The binder, a nanobody, covers a largely helical surface of a DUF465 domain-containing protein from Alphaproteobacteria. This surface joins the target's N-terminal stretch to a later helical segment, where hydrophobic side chains lie among arginines and lysines.

Target sequence: MLNRFLSLRRRHAALDAAVETEQARPAPDTLTLTRLKKEKLAVKEELITAARNRVRRKLRRSHLKYPLQGV

Starting nanobody: QVQLVESGGGLAQAGGSLRLSCAASGRTSSIIFMAWFRQPPGKEREFVAAGFRGIDITYYADSVKGRFTISRDNAKNTVYLQMNSLKPEDTAVYYCAADALSPSGSSETEFYWGQGTQVTVSS

All structures and outcomes here are computed, and none has been confirmed by experiment. Numbering runs sequentially along each chain rather than by an antibody scheme, and residues belong to the binder unless marked as the target's. Each design is built on and compared with the template, the best design so far.

Is the R53→M + P103→D design predicted to strengthen or weaken binding to the target?

Result: Predicted to strengthen it, so this becomes the template. In CDR2, M53 keeps the backbone hydrogen bond to target R9 without placing a positive charge beside it, which plausibly relieves repulsion. CDR3 position 103 makes no lasting contact as either residue, though its contribution cannot be separated out.

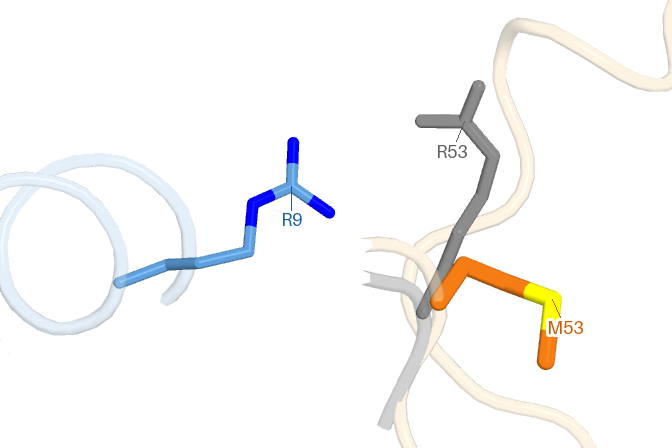
R53→M beside target R9, with the old side chain gray, the new one orange and target residues blue. Dashes in these pictures mark polar contacts in a single prediction; the description keeps to bonds found in a majority of the models.

Is I32→H + Y59→D harmful or helpful?

Result: Harmful, by prediction, and the template stays. H32 in CDR1 still meets target F5 and adds target L6. In CDR2, D59 forms a salt bridge with target R52 but gives up tyrosine's packing against target A51 and R52. A charge pair may be a poor substitute for a broad ring here.

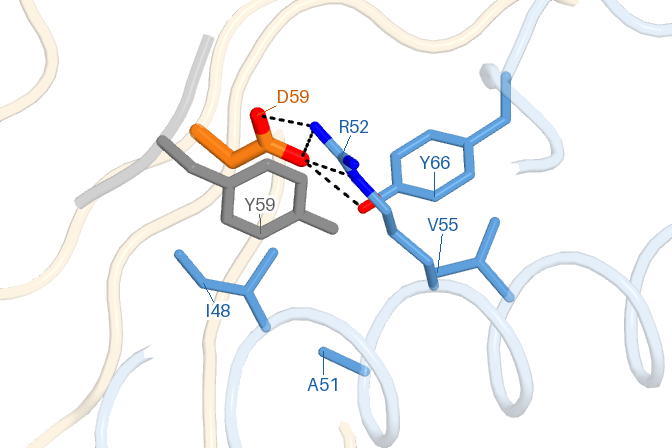
Y59→D with target I48, A51, R52, V55 and Y66.

Is the Y59→N + L101→E design worth pursuing for binding?

Result: No, it is predicted to bind worse. N59 retains only target I48. In CDR3, E101 trades leucine's contacts with target N3 and L6 for target L2, and the pose shifts. Both mutations replace a good packing group with a more polar one, so either could be responsible.

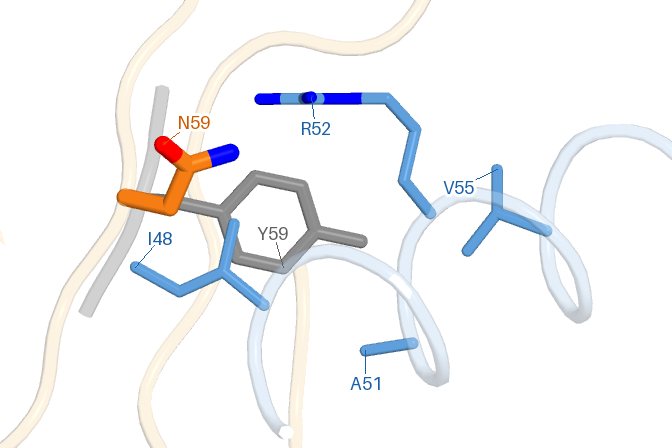
Y59→N with target I48, A51, R52 and V55.

Does F33→L + F52→Y bring a gain of affinity?

Result: No, predicted affinity falls sharply, and no reliable pose emerges. In the template, F33 of CDR1 lies against target F5, A51, R54 and V55, while F52 of CDR2 meets target F5, L47 and A51. This mostly nonpolar patch may tolerate neither a lost ring nor an added hydroxyl.

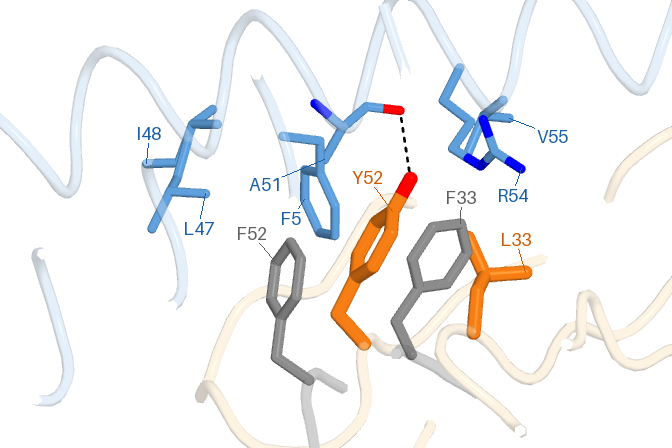
F33→L and F52→Y with target F5, L47, I48, A51, R54 and V55.

Is binding impaired by D99→R + S107→G?

Result: No, predicted binding is preserved, though in a different pose, and the template is kept. In CDR3, D99 had a salt bridge with target R54, and S107 touched target M1 and N3. Now R99 only grazes target A17 and E20, and G107 grazes target R9. The tie therefore says little about arginine in the original site.

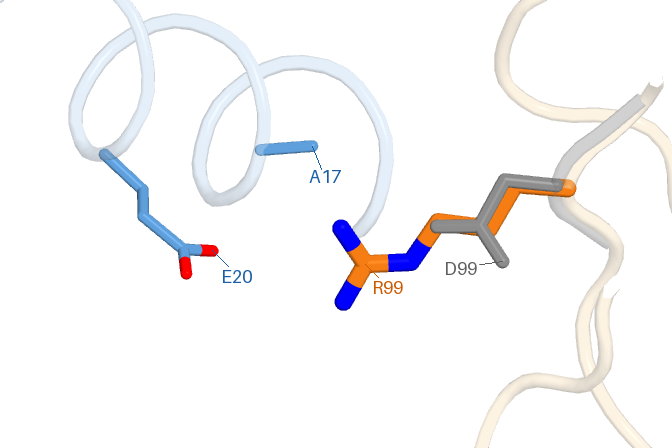
D99→R with target A17 and E20, the old binder laid onto the new pose.

Is the F33→M + M53→H design predicted to strengthen or weaken binding?

Result: Predicted to weaken it. H53 keeps the backbone hydrogen bond to target R9, but M33 only brushes target A51 and V55, where phenylalanine packed. The pose shifts, and L101 leaves target N3 and L6. The lost ring is the likelier cause, as a flexible methionine may fill this space less well.

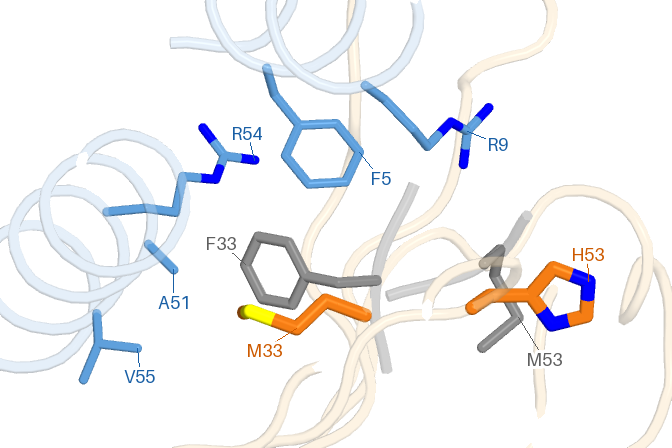
F33→M and M53→H with target F5, R9, A51, R54 and V55.

Is I32→L + S107→G harmful or helpful?

Result: Neither, by prediction, so neither mutation is adopted. L32 maintains the nonpolar contact with target F5 and reaches target L6. G107 loses target M1 but keeps the hydrogen bond to target N3, which uses the binder's backbone and needs no side chain.

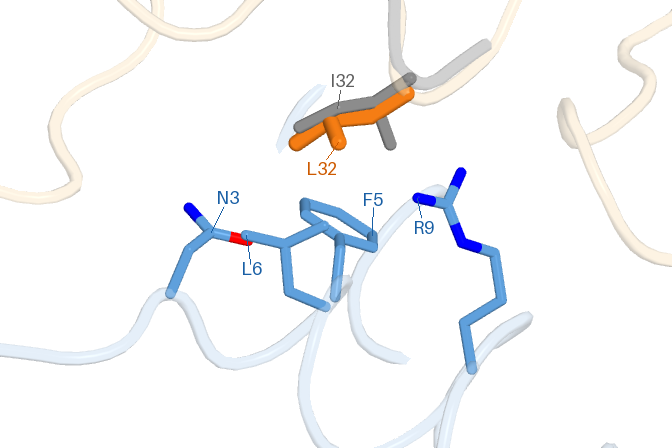
I32→L with target N3, F5, L6 and R9.

Is the Y59→W + D99→Y design worth pursuing for binding?

Result: Yes, it is predicted to bind better and becomes the template. W59 packs against target A51 and R52, losing target I48 and a hydrogen bond to the backbone of target R52. Y99 replaces the salt bridge to target R54 with a hydrogen bond and rests against both that arginine and target F5, contacts that F33 gives up. Aromatic rings can lie along arginine side chains, which may explain the gain, but neither mutation is tested alone.

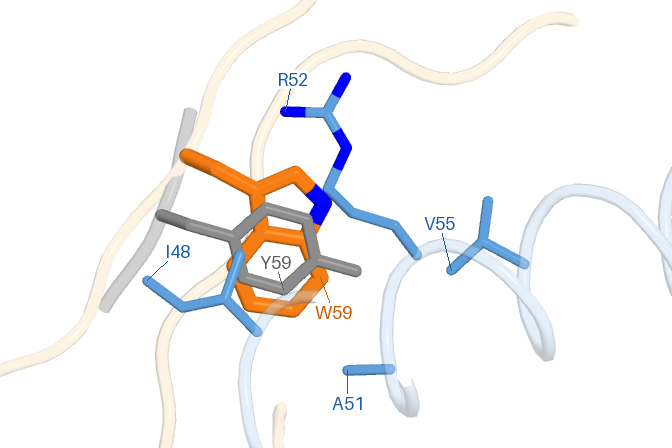
Y59→W with target I48, A51, R52 and V55.

Does I32→V + M53→L bring a gain of affinity?

Result: No, predicted affinity is essentially unchanged, and the template stands. The smaller V32 still reaches target F5. M53 only skims target R9 in this template, so little seems to be lost when L53 makes no consistent contact.

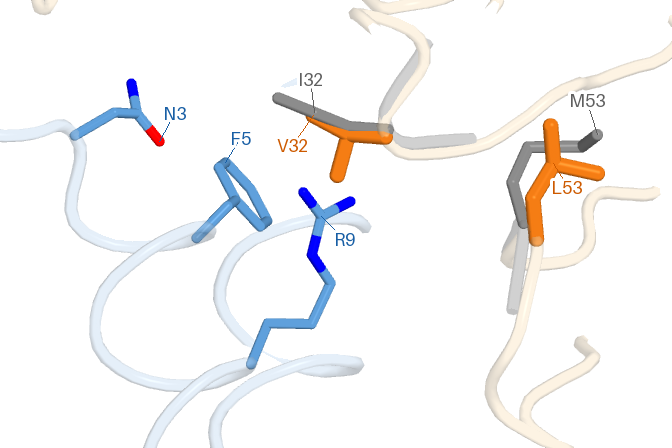
I32→V and M53→L with target N3, F5 and R9.

Is binding impaired by F52→R + S107→D?

Result: Yes, predicted binding is severely impaired, with no dependable pose. Arginine would bring a charge to the nonpolar site that F52 fills against target F5, L47 and A51. That seems a likelier cause than changing S107, which bonds to target N3 through its backbone, but the aspartate cannot be cleared.

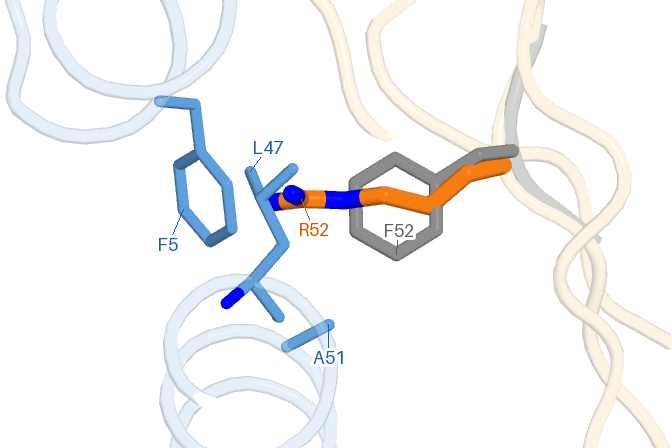
F52→R, laid onto the template's pose, with target F5, L47 and A51.

Is the F52→Y + W59→Q design predicted to strengthen or weaken binding?

Result: Predicted to weaken it greatly, leaving no trustworthy pose. Glutamine removes the ring that covers target A51 and R52, and tyrosine adds a polar group at the site formed by target F5, L47 and A51. Both designs with Y52 fare badly, though each has a second suspect mutation.

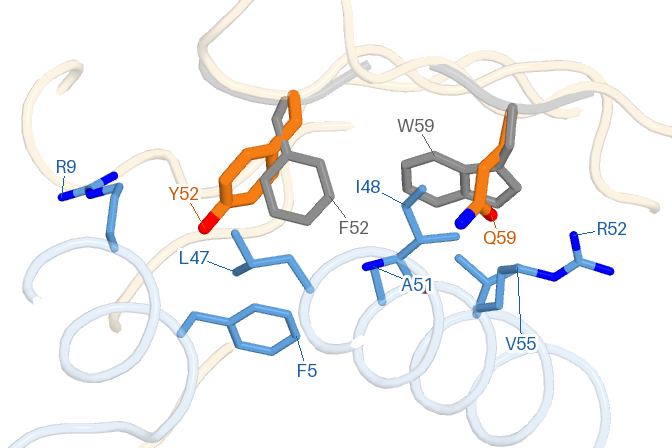
F52→Y and W59→Q, laid onto the template's pose, with target F5, R9, L47, I48, A51, R52 and V55.

Is F33→L + S107→E harmful or helpful?

Result: Very harmful, by prediction, and the complex cannot be placed with confidence. The template's F33 covers target A51 and V55, while S107 bonds to target N3. A second large drop with L33 suggests that the ring matters, although an acidic residue at 107 has now also accompanied two such drops.

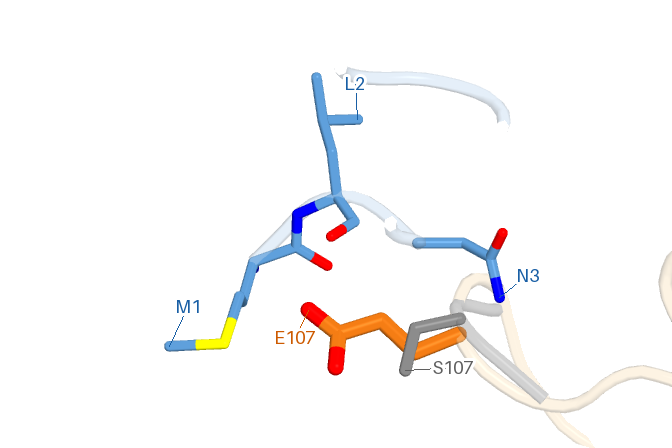
S107→E, laid onto the template's pose, with target M1, L2 and N3.

Is the I55→P + D56→E design worth pursuing for binding?

Result: Not for binding, which is predicted to stay about the same. In CDR2, P55 packs against target R9 and H12 as isoleucine does, so a compact nonpolar residue seems sufficient. E56 loses only aspartate's faint contact with target K44.

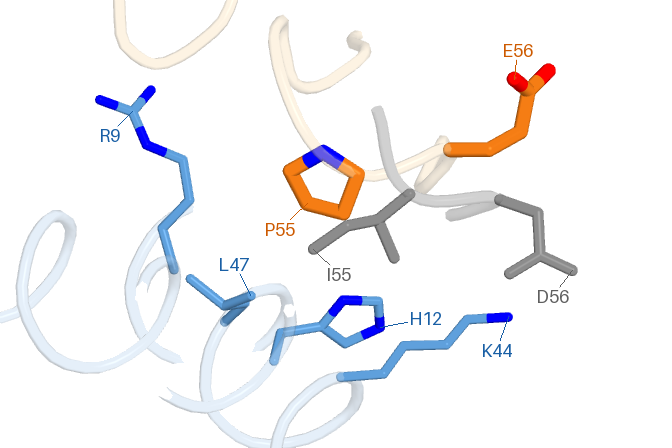
I55→P and D56→E with target R9, H12, K44 and L47.

Does I32→P + Y99→L bring a gain of affinity?

Result: No, it greatly reduces predicted affinity. P32 leaves target F5 and only grazes target R9. L99 still packs against target F5 and R54 but cannot supply tyrosine's hydrogen bond. The pose shifts, and framework residues F47 and W113 lose target V55 and K58, respectively. Proline may distort CDR1, the tyrosine may be missed, or both.

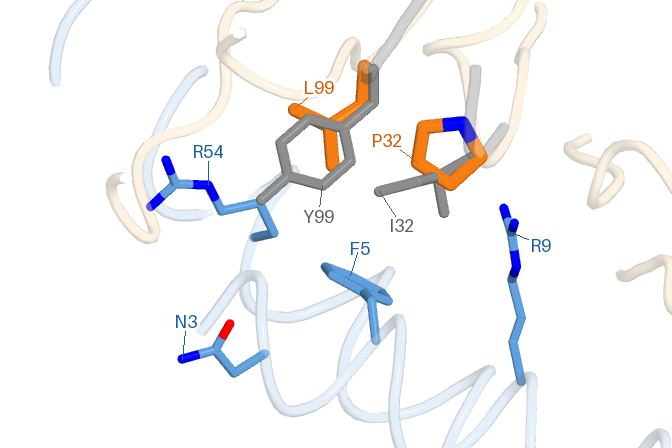
I32→P and Y99→L with target N3, F5, R9 and R54.

Is binding impaired by I57→P + L101→I?

Result: Yes, the prediction is for weaker binding. In CDR2, P57 keeps target K44 and I48 but loses target L47, while I101 meets target L6 just as leucine does. Framework K65 also comes near the like-charged target R52. Reduced packing and added repulsion could both contribute.

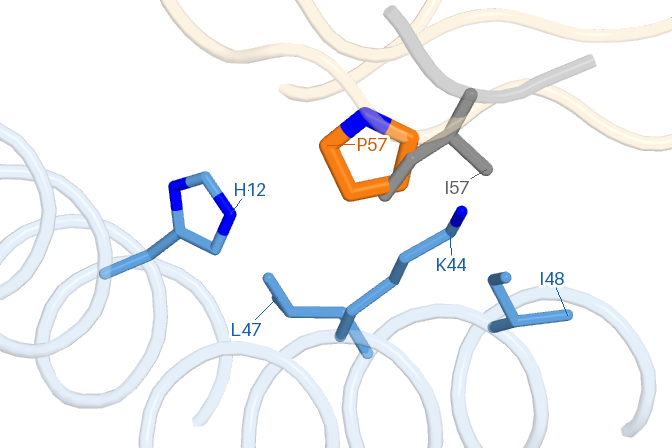
I57→P with target H12, K44, L47 and I48.

Is the D56→N + S107→Q design predicted to strengthen or weaken binding?

Result: Neither; predicted binding stays about the same, and the template is retained. N56 drops the marginal contact with target K44. Q107 adds packing against target L2 and N3 and a further hydrogen bond to the latter, while I57 loses target L47. Extra contacts at the target's N-terminus bring no net benefit here.

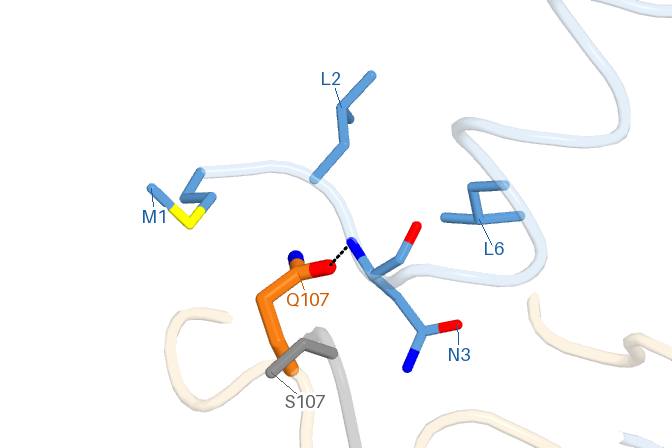
S107→Q with target M1, L2, N3 and L6.

Is F52→I + F111→S harmful or helpful?

Result: Very harmful, by prediction. I52 holds target F5 and L47 but misses target A51. In CDR3, S111 loses all of phenylalanine's packing against target R54, V55 and K58. The pose shifts, and framework F37 and F47 lose target L59 and V55, respectively. Removing two rings probably leaves too little surface against the helix.

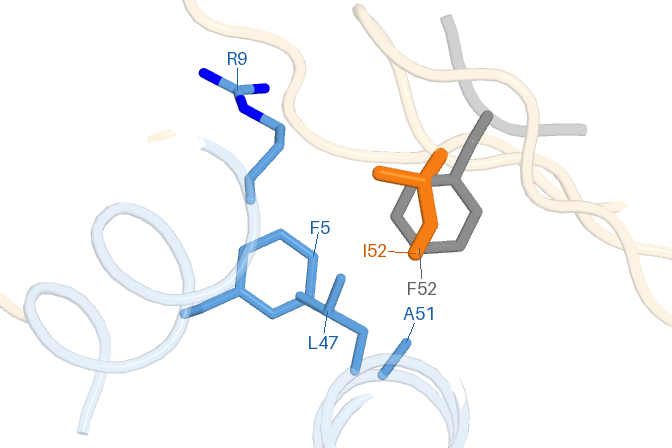
F52→I with target F5, R9, L47 and A51.

Is the D56→P + S107→K design worth pursuing for binding?

Result: Yes, it is predicted to bind better and takes over as the template. P56 brushes target H12 instead of target K44, and K107 packs against target M1 in place of the backbone hydrogen bond to target N3. I57 exchanges target L47 for target H12, and W59 gains target I48. Proline may settle CDR2 into a useful shape, but these small changes do not clearly explain the gain.

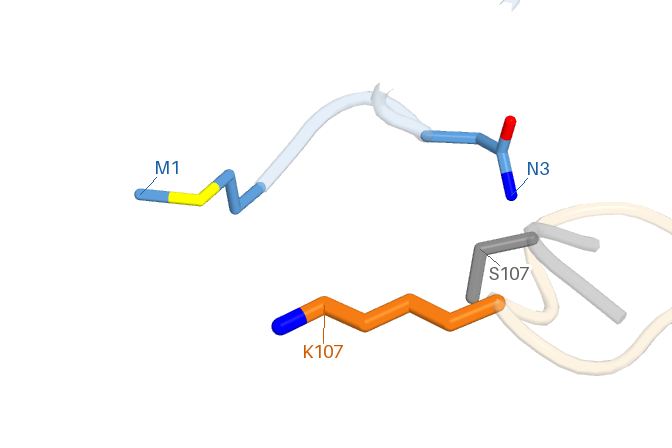
S107→K with target M1 and N3.

Does I55→F + K107→L bring a gain of affinity?

Result: No, it reduces predicted affinity. F55 meets target R9 and H12 as before, and L107 adds target L2 to its contact with target M1. However, M53 loses its backbone hydrogen bond to target R9, and I57 leaves target H12. The bulky ring may nudge CDR2 away, though the lost lysine could also matter.

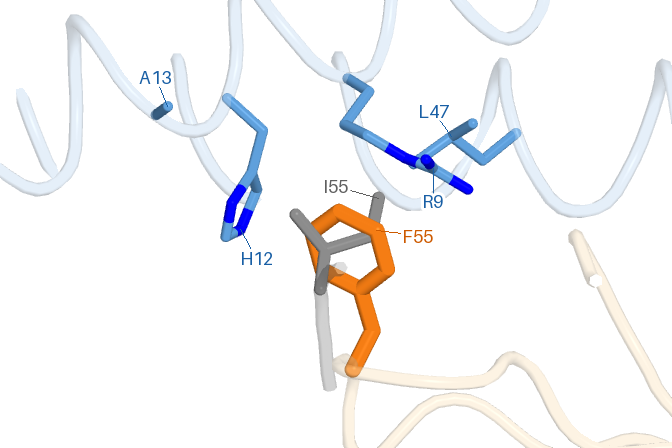
I55→F with target R9, H12, A13 and L47.

The best design overall carries R53→M + D56→P + Y59→W + D99→Y + P103→D + S107→K. It is predicted to bind far better than the starting nanobody, with moderate confidence in the modelled interface.

Final sequence: QVQLVESGGGLAQAGGSLRLSCAASGRTSSIIFMAWFRQPPGKEREFVAAGFMGIPITWYADSVKGRFTISRDNAKNTVYLQMNSLKPEDTAVYYCAAYALSDSGSKETEFYWGQGTQVTVSS

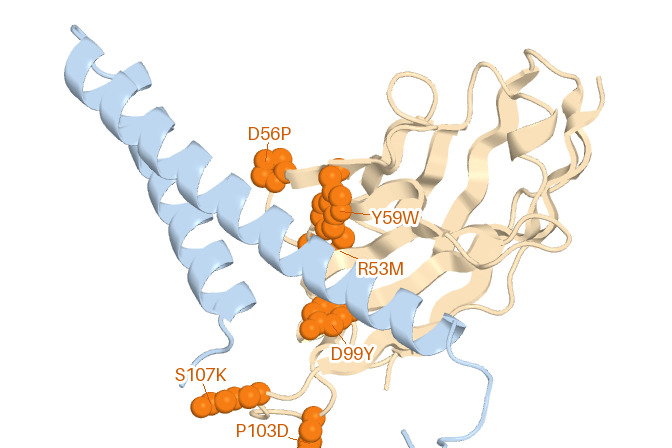
The final complex, with the target pale blue, the binder pale orange and side chains that differ from the start as orange spheres.

For this target, the predictions favor aromatic cover over its nonpolar patch and the neighboring arginines. That means F33 on target A51 and V55, F52 on target F5, L47 and A51, W59 on target I48, A51 and R52, Y99 on target F5 and R54, and F111 on target R54, V55 and K58. Framework F37, F47 and W113 extend this cover along the helix, and E44 hydrogen-bonds to target H63.

Around these rings, the predictions favor isoleucine, leucine or valine at 32, a compact nonpolar residue at 55, isoleucine at 57 and an uncharged residue at 53, beside target R9. Positions 56 and 107 accept several side chains, with proline and lysine the best pair tried. The changes to avoid are replacing F33, F52 or F111, putting a smaller polar residue at 59, proline at 32 or 57, and possibly an acid at 107. Because every design carries paired mutations, each of these single-position preferences remains an inference.